Mutating a minibinder against an alkyl hydroperoxide reductase subunit C domain

The target is a Bacteroidota protein with an alkyl hydroperoxide reductase subunit C/thiol-specific antioxidant domain: MNTLIQHIPVIDLDREPVDLISAYRNKILLIIIYNNDCLGCTGRAIPLAYEFQQTFPSIQVIGIHADFKNREGNKDTIKAVFTSGEVPFPIYIDQHHKVFDQFNAEGTPQWLLISEQGELFRSIFGSQDNAQNRLHYALESLVHGDDTN

The starting binder was a 92-residue minibinder: MSLEEVLALLQGRGGNLDLFYIFMKYRAGEYKDLDEAVEAFVKILEERERKGELDVDDESLEELKEEFEEIDTPWGEFTARVLELYLRRRRQ

Co-folded model of the target and the binder:
């Protein structure tokens, strides 16, 4: 699959517009689209994303809080989930769940793995063991490459 | 209660991710070893149980432990060890 992603329009925690493609040019991106009210997100996916950040120091892990009606996030509510008040990786806000819709997410958590070239390598739904193994394998493949030269 | 709800209760009060916070401190070298980090969180769970702020059944905790034992990462190991030690102490 060779889908080039042109833009991922979000806002940061200060509510300034950011295009994640431009902001993280030439980096492998592991994006988790999540919501604070999603138990699988906060209980399983966020710690897993942090672990991948530790395992693969060359990738950029990014959280995107997808805002649904009556389940919107802001700087304070997003940071309050983390006991220290500090986010474990950069977290952005997807106003009106438009990035969620852009990638045809099945629900939260949805993982997007984007290559250094800006191509969507994998889109994976869930926080269960199968999703973890698929993510780990995909990250190994993308980080180490298939080039045997 | 679903396993996702049980896990959320274990994490912390009011939606806080206290389990994850202790794990991050462990990975940052703020604990002597894994056992010290595990003990730190188990004490938090025991205090919450004593105060009636944690009502979970052993079967759900055992199922979660088995799930995390299959996760081959430091996070999986840490969480499984927390559940193992907590379960052991509840049964005494």
């Amino acid at each position: 699959m060779n889908t080039l992603i042109q833009h991922i329009p979000v806002i940061d925690l200060d509510r300034e517009p950011v295009d994640l493609i431009s902001a993280y040019r030439n980096k492998i991106l592991l994006i988790i689209i999540y919501n604070n009210d999603c138990l699988g997100c906060t209980g399983r996916a966020i710690p897993l994303a942090y672990e991948f950040q530790q395992t693969f120091p060359s990738i950029q892990v990014i959280g995107i809080h997808a805002d649904f009606k009556n389940r919107e996030g802001n700087k304070d509510t997003i940071k309050a989930v983390f006991t220290s008040g500090e986010v474990p990786f950069p977290i952005y806000i997807d106003q009106h769940h438009k990035v969620f819709d852009q990638f045809n997410a099945e629900g939260t958590p949805q993982w997007l793995l984007i290559s250094e070239q800006g191509e969507l390598f994998r889109s994976i739904f869930g926080s269960q063991d199968n999703a973890q193994n698929r993510l780990h394998y995909a990250l190994e493949s993308l980080v180490h490459g298939d080039d045997t030269n | 209660m679903s396993l996702e709800e049980v896990l959320a209760l274990l994490q912390g009060r009011g939606g806080n991710l206290d389990l994850f916070y202790i794990f991050m401190k462990y990975r940052a070298g703020e604990y002597k070893d894994l056992d010290e980090a595990v003990e730190a969180f188990v004490k938090i769970l025991e205090e919450r149980e004593r105060k009636g702020e944690l009502d979970v059944d052993d079967e759900s905790l055992e199922e979660l432990k088995e799930e995390f034992e299959e996760i081959d990462t430091p996070w999986g190991e840490f969480t499984a060890r927390v559940l193992e030690l907590y379960l052991r102490r509840r049964r005494q």

The site included a hydrophobic patch formed by target Ile46, Pro47, Tyr50, Phe82 and Pro88, a loop from Val81 to Ser84, and the charged Arg44 and Glu51. All structures and effects here were computed, and none was confirmed by experiment. Each variant was made from the baseline, the best binder up to that point, and compared with it.

The binder was modified through Glu67→Asp/Ile71→Gly, and its predicted affinity rose. The shorter Asp67 kept the salt bridge to target Arg44 but no longer sat near the like-charged target Asp129, which may have eased repulsion. Position 71 only grazed the target before and after, while binder Phe68 came to rest against Arg44. Both mutations entered the baseline.

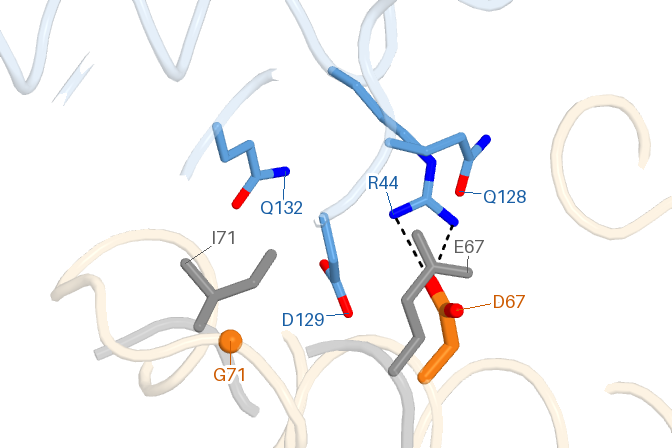
Glu67→Asp/Ile71→Gly near target Arg44, Gln128, Asp129 and Gln132, with old side chains gray, new ones orange and target residues blue. These views use one predicted model apiece and draw its polar contacts as dashes; a bond that most other predictions lack is treated as absent in the text.

For Glu4→Gln/Leu7→Gln/Asn16→Val/Leu17→Gln, predicted binding went sharply downward, and the binder could not be placed reliably. In its first helix, Glu4 had formed a salt bridge with target Arg44 and Leu7 had lain against target Gly43. Binder Leu17, in the following loop, had nestled against target Thr42, Val81 and Phe82. Glutamine offers neither a charge nor a hydrocarbon tip, so several losses may have combined.

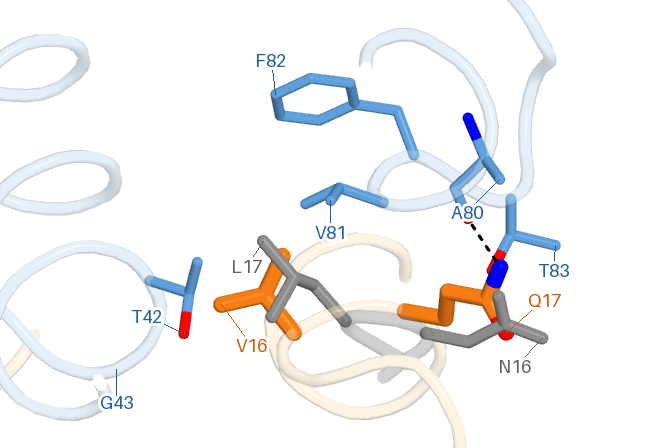
Leu17→Gln and Asn16→Val beside target Thr42, Gly43 and Ala80 to Thr83.

The computed verdict on Leu3→Gln/Ala8→Ser/Arg27→Lys was strongly detrimental, with no dependable complex. Binder Leu3 and Ala8 had been peripheral, but Arg27, in the second helix, had leaned on target Tyr50 and paired with target Glu51. Lysine keeps the charge but lacks the flat guanidinium group that may have suited these neighbors.

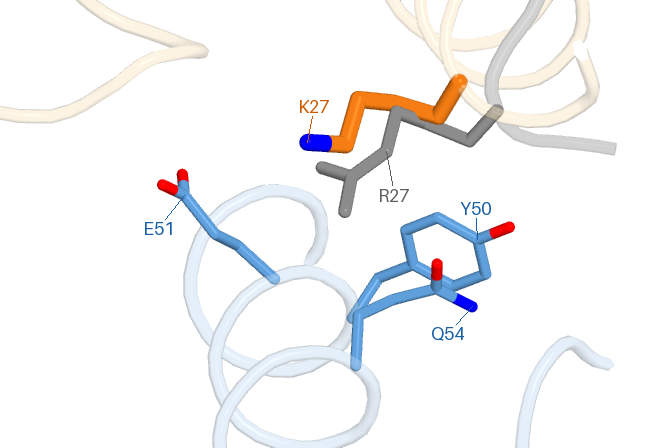
Arg27→Lys near target Tyr50, Glu51 and Gln54.

In the Glu4→Asp/Phe23→Asn variant, the predicted hold was far weaker and the binding position uncertain. Aspartate shortened the acid that reached target Arg44, while asparagine replaced a ring lying against target Tyr50 and Glu51 with a small polar group. Either could have been responsible.

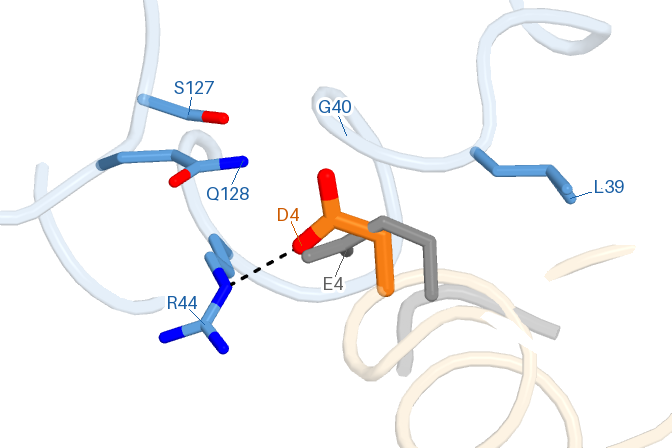
Glu4→Asp near target Leu39, Gly40, Arg44, Ser127 and Gln128.

With Glu4→Gln/Glu5→Trp/Met24→Phe, expected affinity worsened greatly, and no convincing arrangement emerged. The charge facing target Arg44 was again removed. Bulky rings also replaced flexible binder side chains near target Leu39 and Tyr50, where they may have fitted poorly.

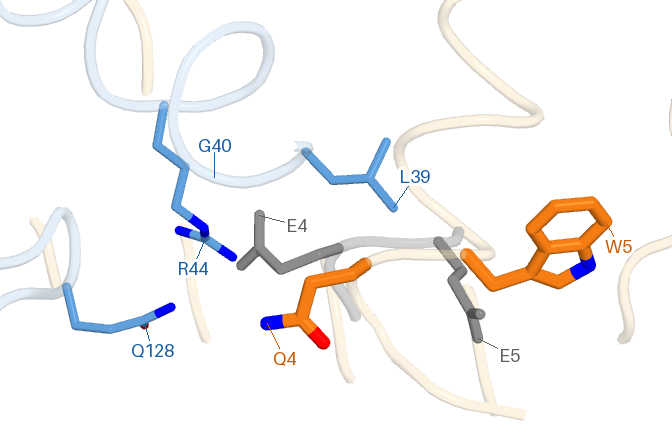
Glu4→Gln and Glu5→Trp laid onto the baseline pose, near target Leu39, Gly40, Arg44 and Gln128.

The predicted effect of Arg13→Ala/Asp72→Pro/Gly76→Asn was stronger binding. None of the old residues had held a steady contact, and the new Pro72 and Asn76 only brushed the target around Gln132, so contacts explain little. Proline in a loop and the loss of a glycine from the fifth helix may have stiffened the binder. All three were carried forward.

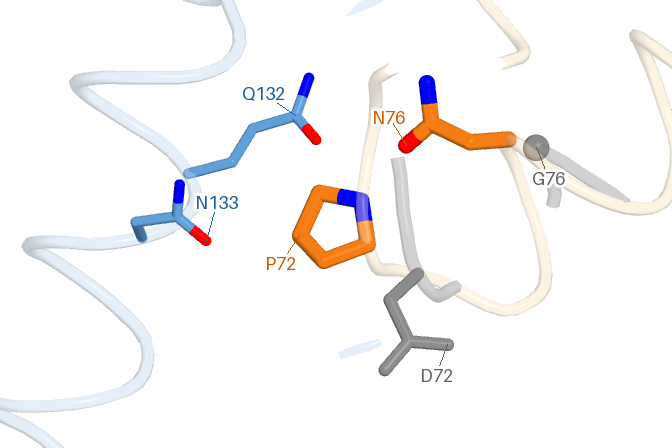
Asp72→Pro and Gly76→Asn beside target Gln132 and Asn133.

When the binder took on Gln11→Leu/Tyr21→Leu/Phe68→Arg/Pro72→Lys, its predicted affinity fell steeply and its placement became unreliable. Binder Tyr21 had covered target Thr83 and Ser84, and Phe68 had rested on target Arg44. Both rings were lost, and an arginine so close to Arg44 may have added repulsion.

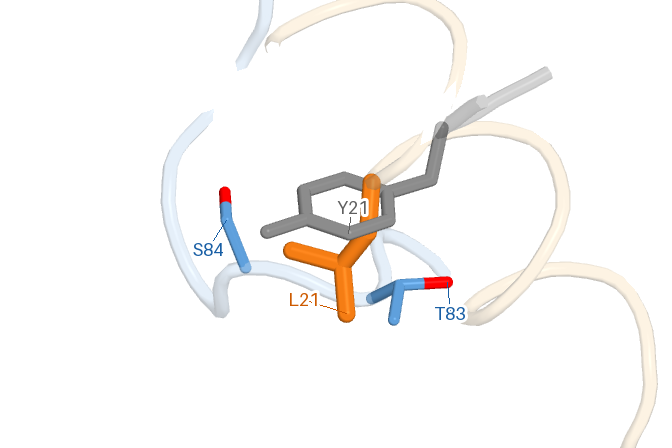
Tyr21→Leu laid onto the baseline pose, beside target Thr83 and Ser84.

Gly15→Ile/Leu17→Lys/Tyr21→Glu/Met24→Tyr sent modelled binding far downward, leaving no trustworthy pose. Charged side chains replaced binder Leu17 and Tyr21, both of which had lain against the target's Val81 to Ser84 loop. Burying charges without partners is costly, which is one plausible cause.

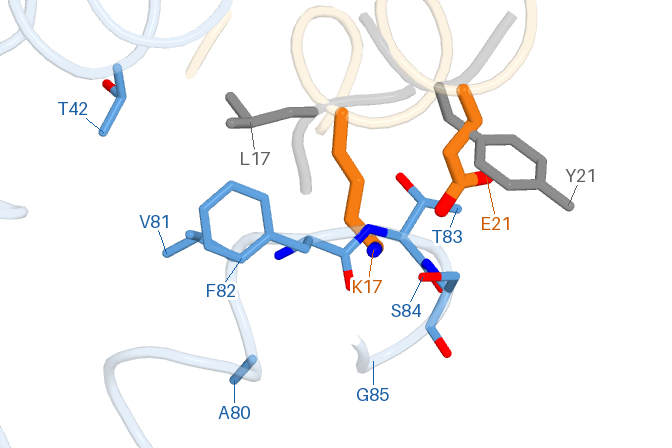
Leu17→Lys and Tyr21→Glu laid onto the baseline pose, near target Thr42 and Ala80 to Gly85.

Arg27→Lys/Phe68→Ile was predicted to be highly detrimental. Binder Lys27 lay against target Tyr50 and Gln54 but lost the salt bridge to Glu51, and Ile68 hardly reached target Arg44. Each kept the general character of the original residue, suggesting that shape mattered as well.

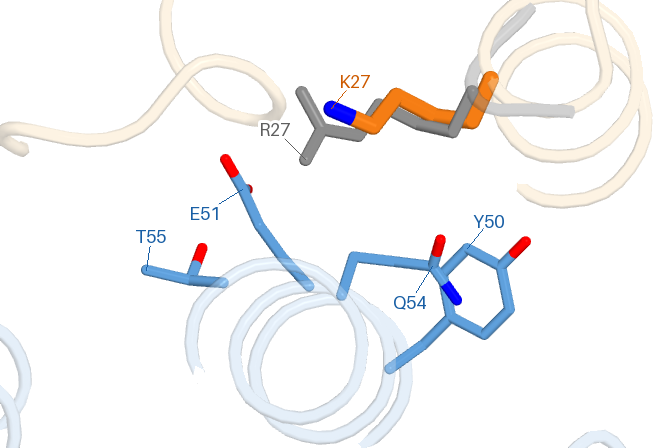
Arg27→Lys near target Tyr50, Glu51, Gln54 and Thr55.

In the Ala28→Asn/Glu66→Lys/Thr73→Ser/Pro74→Lys variant, the computed hold was stronger. Binder Asn28 hydrogen-bonded to target Tyr50 and Gln54, where alanine had made no steady contact. The backbones of binder Lys74 and Trp75 bonded to target Glu51, plausibly helped by replacing proline, which has no amide hydrogen to donate. Trp75 also bonded to the backbone of target Gly43, and binder Arg27 traded its salt bridge for a hydrogen bond to Gln54. Lys66 had no steady contact and Ser73 remained marginal. The four became part of the baseline together.

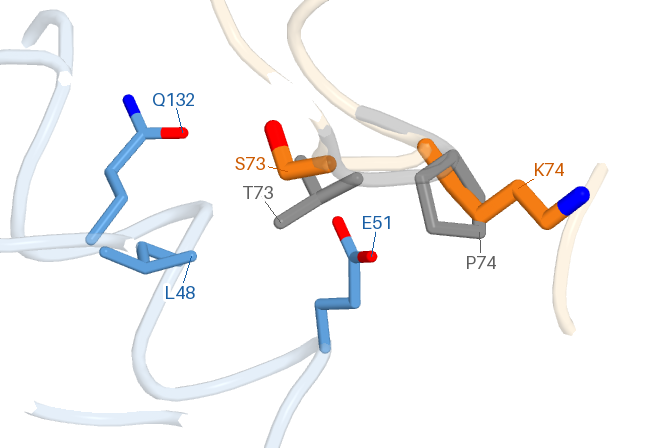
Thr73→Ser and Pro74→Lys near target Leu48, Glu51 and Gln132.

With Leu17→Gly/Phe20→Leu, predicted affinity worsened severely. Binder Phe20 had spanned target Ile46, Pro47, Tyr50, Phe82 and Pro88, whereas leucine reached only Pro47 and Phe82. Gly17 lost both the hydrophobic contacts and the backbone hydrogen bonds to the target loop. The smaller residues probably left the patch underfilled.

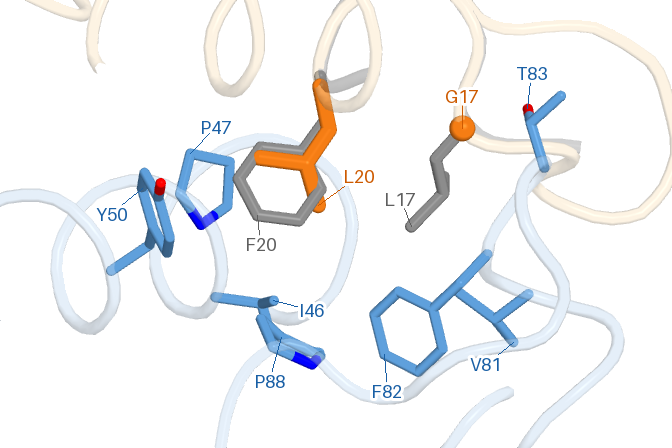
Phe20→Leu and Leu17→Gly near target Ile46, Pro47, Tyr50, Val81 to Thr83 and Pro88.

Glu4→Asp/Leu34→Met/Glu39→Arg was expected to make binding neither stronger nor weaker. Binder Asp4 lost the hydrogen bond to target Gln128 but kept the salt bridge to Arg44, and the other two positions had no steady target contact. This tolerance pointed toward Phe23→Asn in the earlier Glu4→Asp variant, although the baseline had since changed. The mutations were not kept.

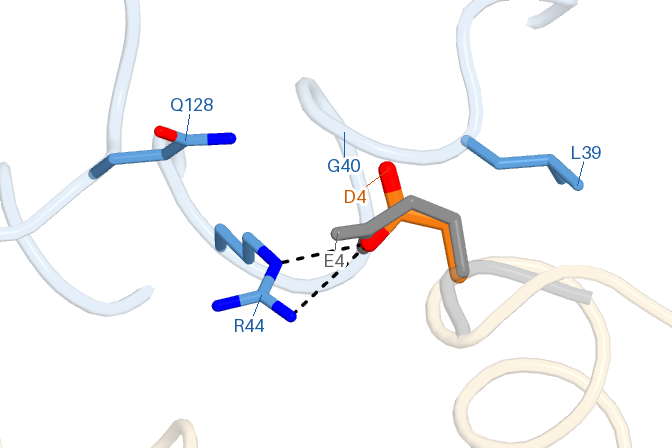
Glu4→Asp near target Leu39, Gly40, Arg44 and Gln128.

Modified through Tyr21→Leu/Asp67→Glu/Trp75→Gln, the binder lost much of its predicted affinity and had no well-defined position. Its Trp75 had lain on target Pro47 while bonding to the Gly43 backbone. Glutamine can donate a hydrogen bond but cannot supply that broad ring. The Tyr21 ring was removed too, and position 67 regained the longer acid, so the cause remained unresolved.

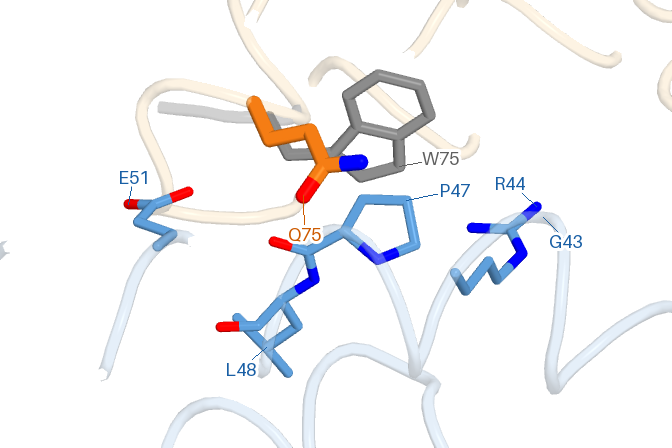
Trp75→Gln laid onto the baseline pose, near target Gly43, Arg44, Pro47, Leu48 and Glu51.

For Leu9→Ala/Leu17→Gly/Phe20→Leu, the predicted direction was steeply downward. Binder position 9 had no steady target contact, and the other two mutations again stripped contacts from the hydrophobic patch. A new hydrogen bond from binder Asn16 to the target Thr42 backbone apparently could not compensate.

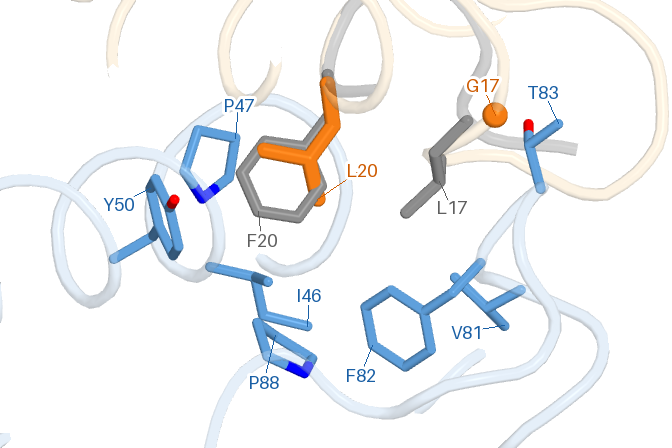
Phe20→Leu and Leu17→Gly beside target Ile46, Pro47, Tyr50, Val81 to Thr83 and Pro88.

The modelled verdict on Gln11→Arg/Leu17→Met/Tyr21→Asp was detrimental. Binder Met17 preserved leucine's contacts and also reached target Ile46 and Pro47, while Arg11 stayed peripheral. Binder Asp21 touched target Thr83 but no longer Ser84. Losing the ring may have outweighed methionine's extra reach, though neither change was tested alone.

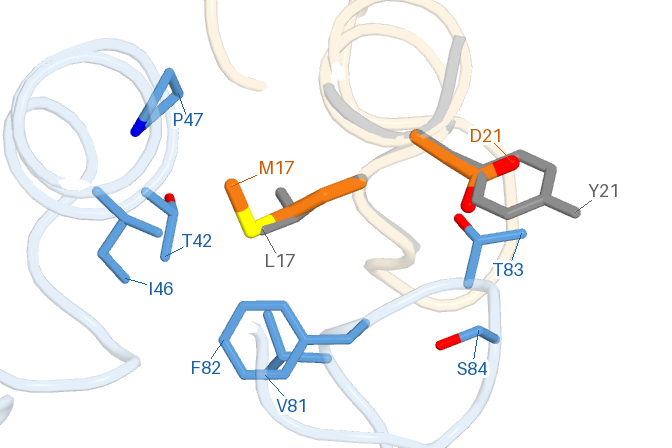
Leu17→Met and Tyr21→Asp near target Thr42, Ile46, Pro47 and Val81 to Ser84.

In the Gln11→Met/Asp18→Ile/Phe23→Leu/Glu70→Asp variant, the expected hold was much weaker, and no reliable complex formed. Binder Asp18 had hydrogen-bonded to target Thr83 through both backbone and side chain, and isoleucine cannot make the side-chain bond. Phe23 only skimmed the target by this stage, so any cost of replacing it may have been indirect.

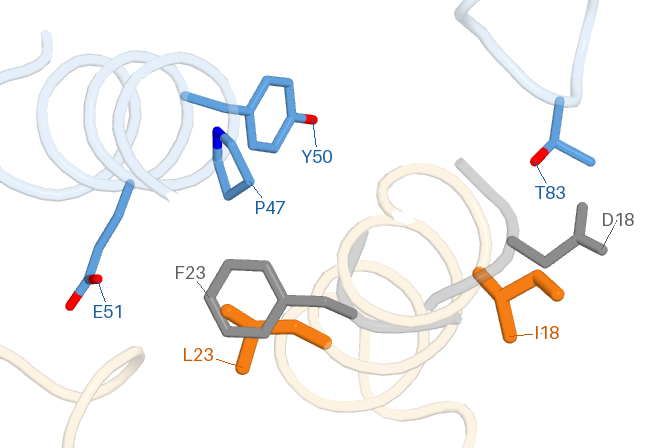
Phe23→Leu and Asp18→Ile near target Pro47, Tyr50, Glu51 and Thr83.

With Gln11→Tyr/Arg27→Leu/Lys74→Arg, computed affinity worsened greatly. Binder Arg74 kept lysine's contacts with target Glu51, and Tyr11 settled against target Gly43. Leu27 touched target Tyr50, Glu51 and Gln54, but the hydrogen bonds from binder positions 27 and 28 to Gln54 disappeared. Nonpolar contact seemed a poor substitute at this polar edge.

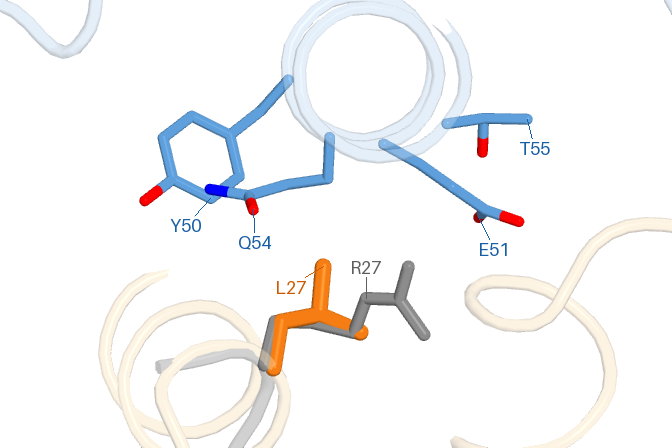
Arg27→Leu near target Tyr50, Glu51, Gln54 and Thr55.

The predicted effect of Glu4→Arg/Lys74→Leu/Asn76→Asp was far weaker binding. Reversing the charge at binder position 4 removed its bonds to target Arg44 and Gln128. Leu74 still touched target Glu51, but the backbone bonds from binder positions 74 and 75 were lost, as were the hydrogen bonds to target Gln54. New salt bridges, from binder Asp76 to Arg44 and from binder Arg27 to Glu51, apparently did not offset this.

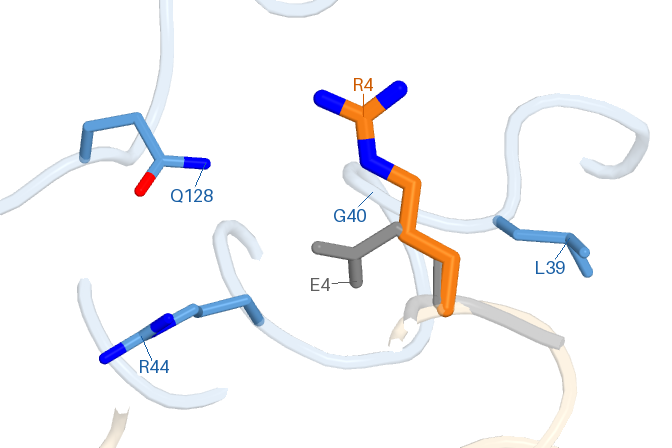
Glu4→Arg near target Leu39, Gly40, Arg44 and Gln128.

The best design combined Glu67→Asp/Ile71→Gly, Arg13→Ala/Asp72→Pro/Gly76→Asn and Ala28→Asn/Glu66→Lys/Thr73→Ser/Pro74→Lys. It was predicted to bind far better than the start, with a confidently modelled interface.

Its sequence was: MSLEEVLALLQGAGGNLDLFYIFMKYRNGEYKDLDEAVEAFVKILEERERKGELDVDDESLEELKKDFEEGPSKWNEFTARVLELYLRRRRQ

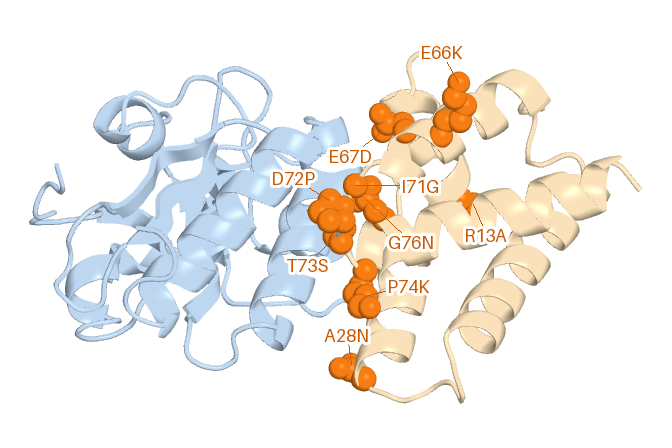
The final complex, with the target pale blue, the binder pale orange and side chains that differ from the start as orange spheres.

Because mutations always came in groups, the preferences at single positions are inferences. The predictions favor large hydrophobic residues at the center of the site: binder Leu17 against target Val81 and Phe82, Phe20 across the patch, and Trp75 on target Pro47. Along the target loop, they favor binder Asp18 bonding to Thr83 and the Tyr21 ring covering Thr83 and Ser84.

At target Arg44, they favor an acid of either length at binder position 4, aspartate at 67 and phenylalanine at 68. At target Tyr50, Glu51 and Gln54, they favor hydrogen-bonding partners: binder Arg27, Asn28 and a free backbone amide at 74. They argue against shrinking the central hydrophobic residues or making them polar, replacing Phe23 or Arg27, and putting positive charge beside target Arg44.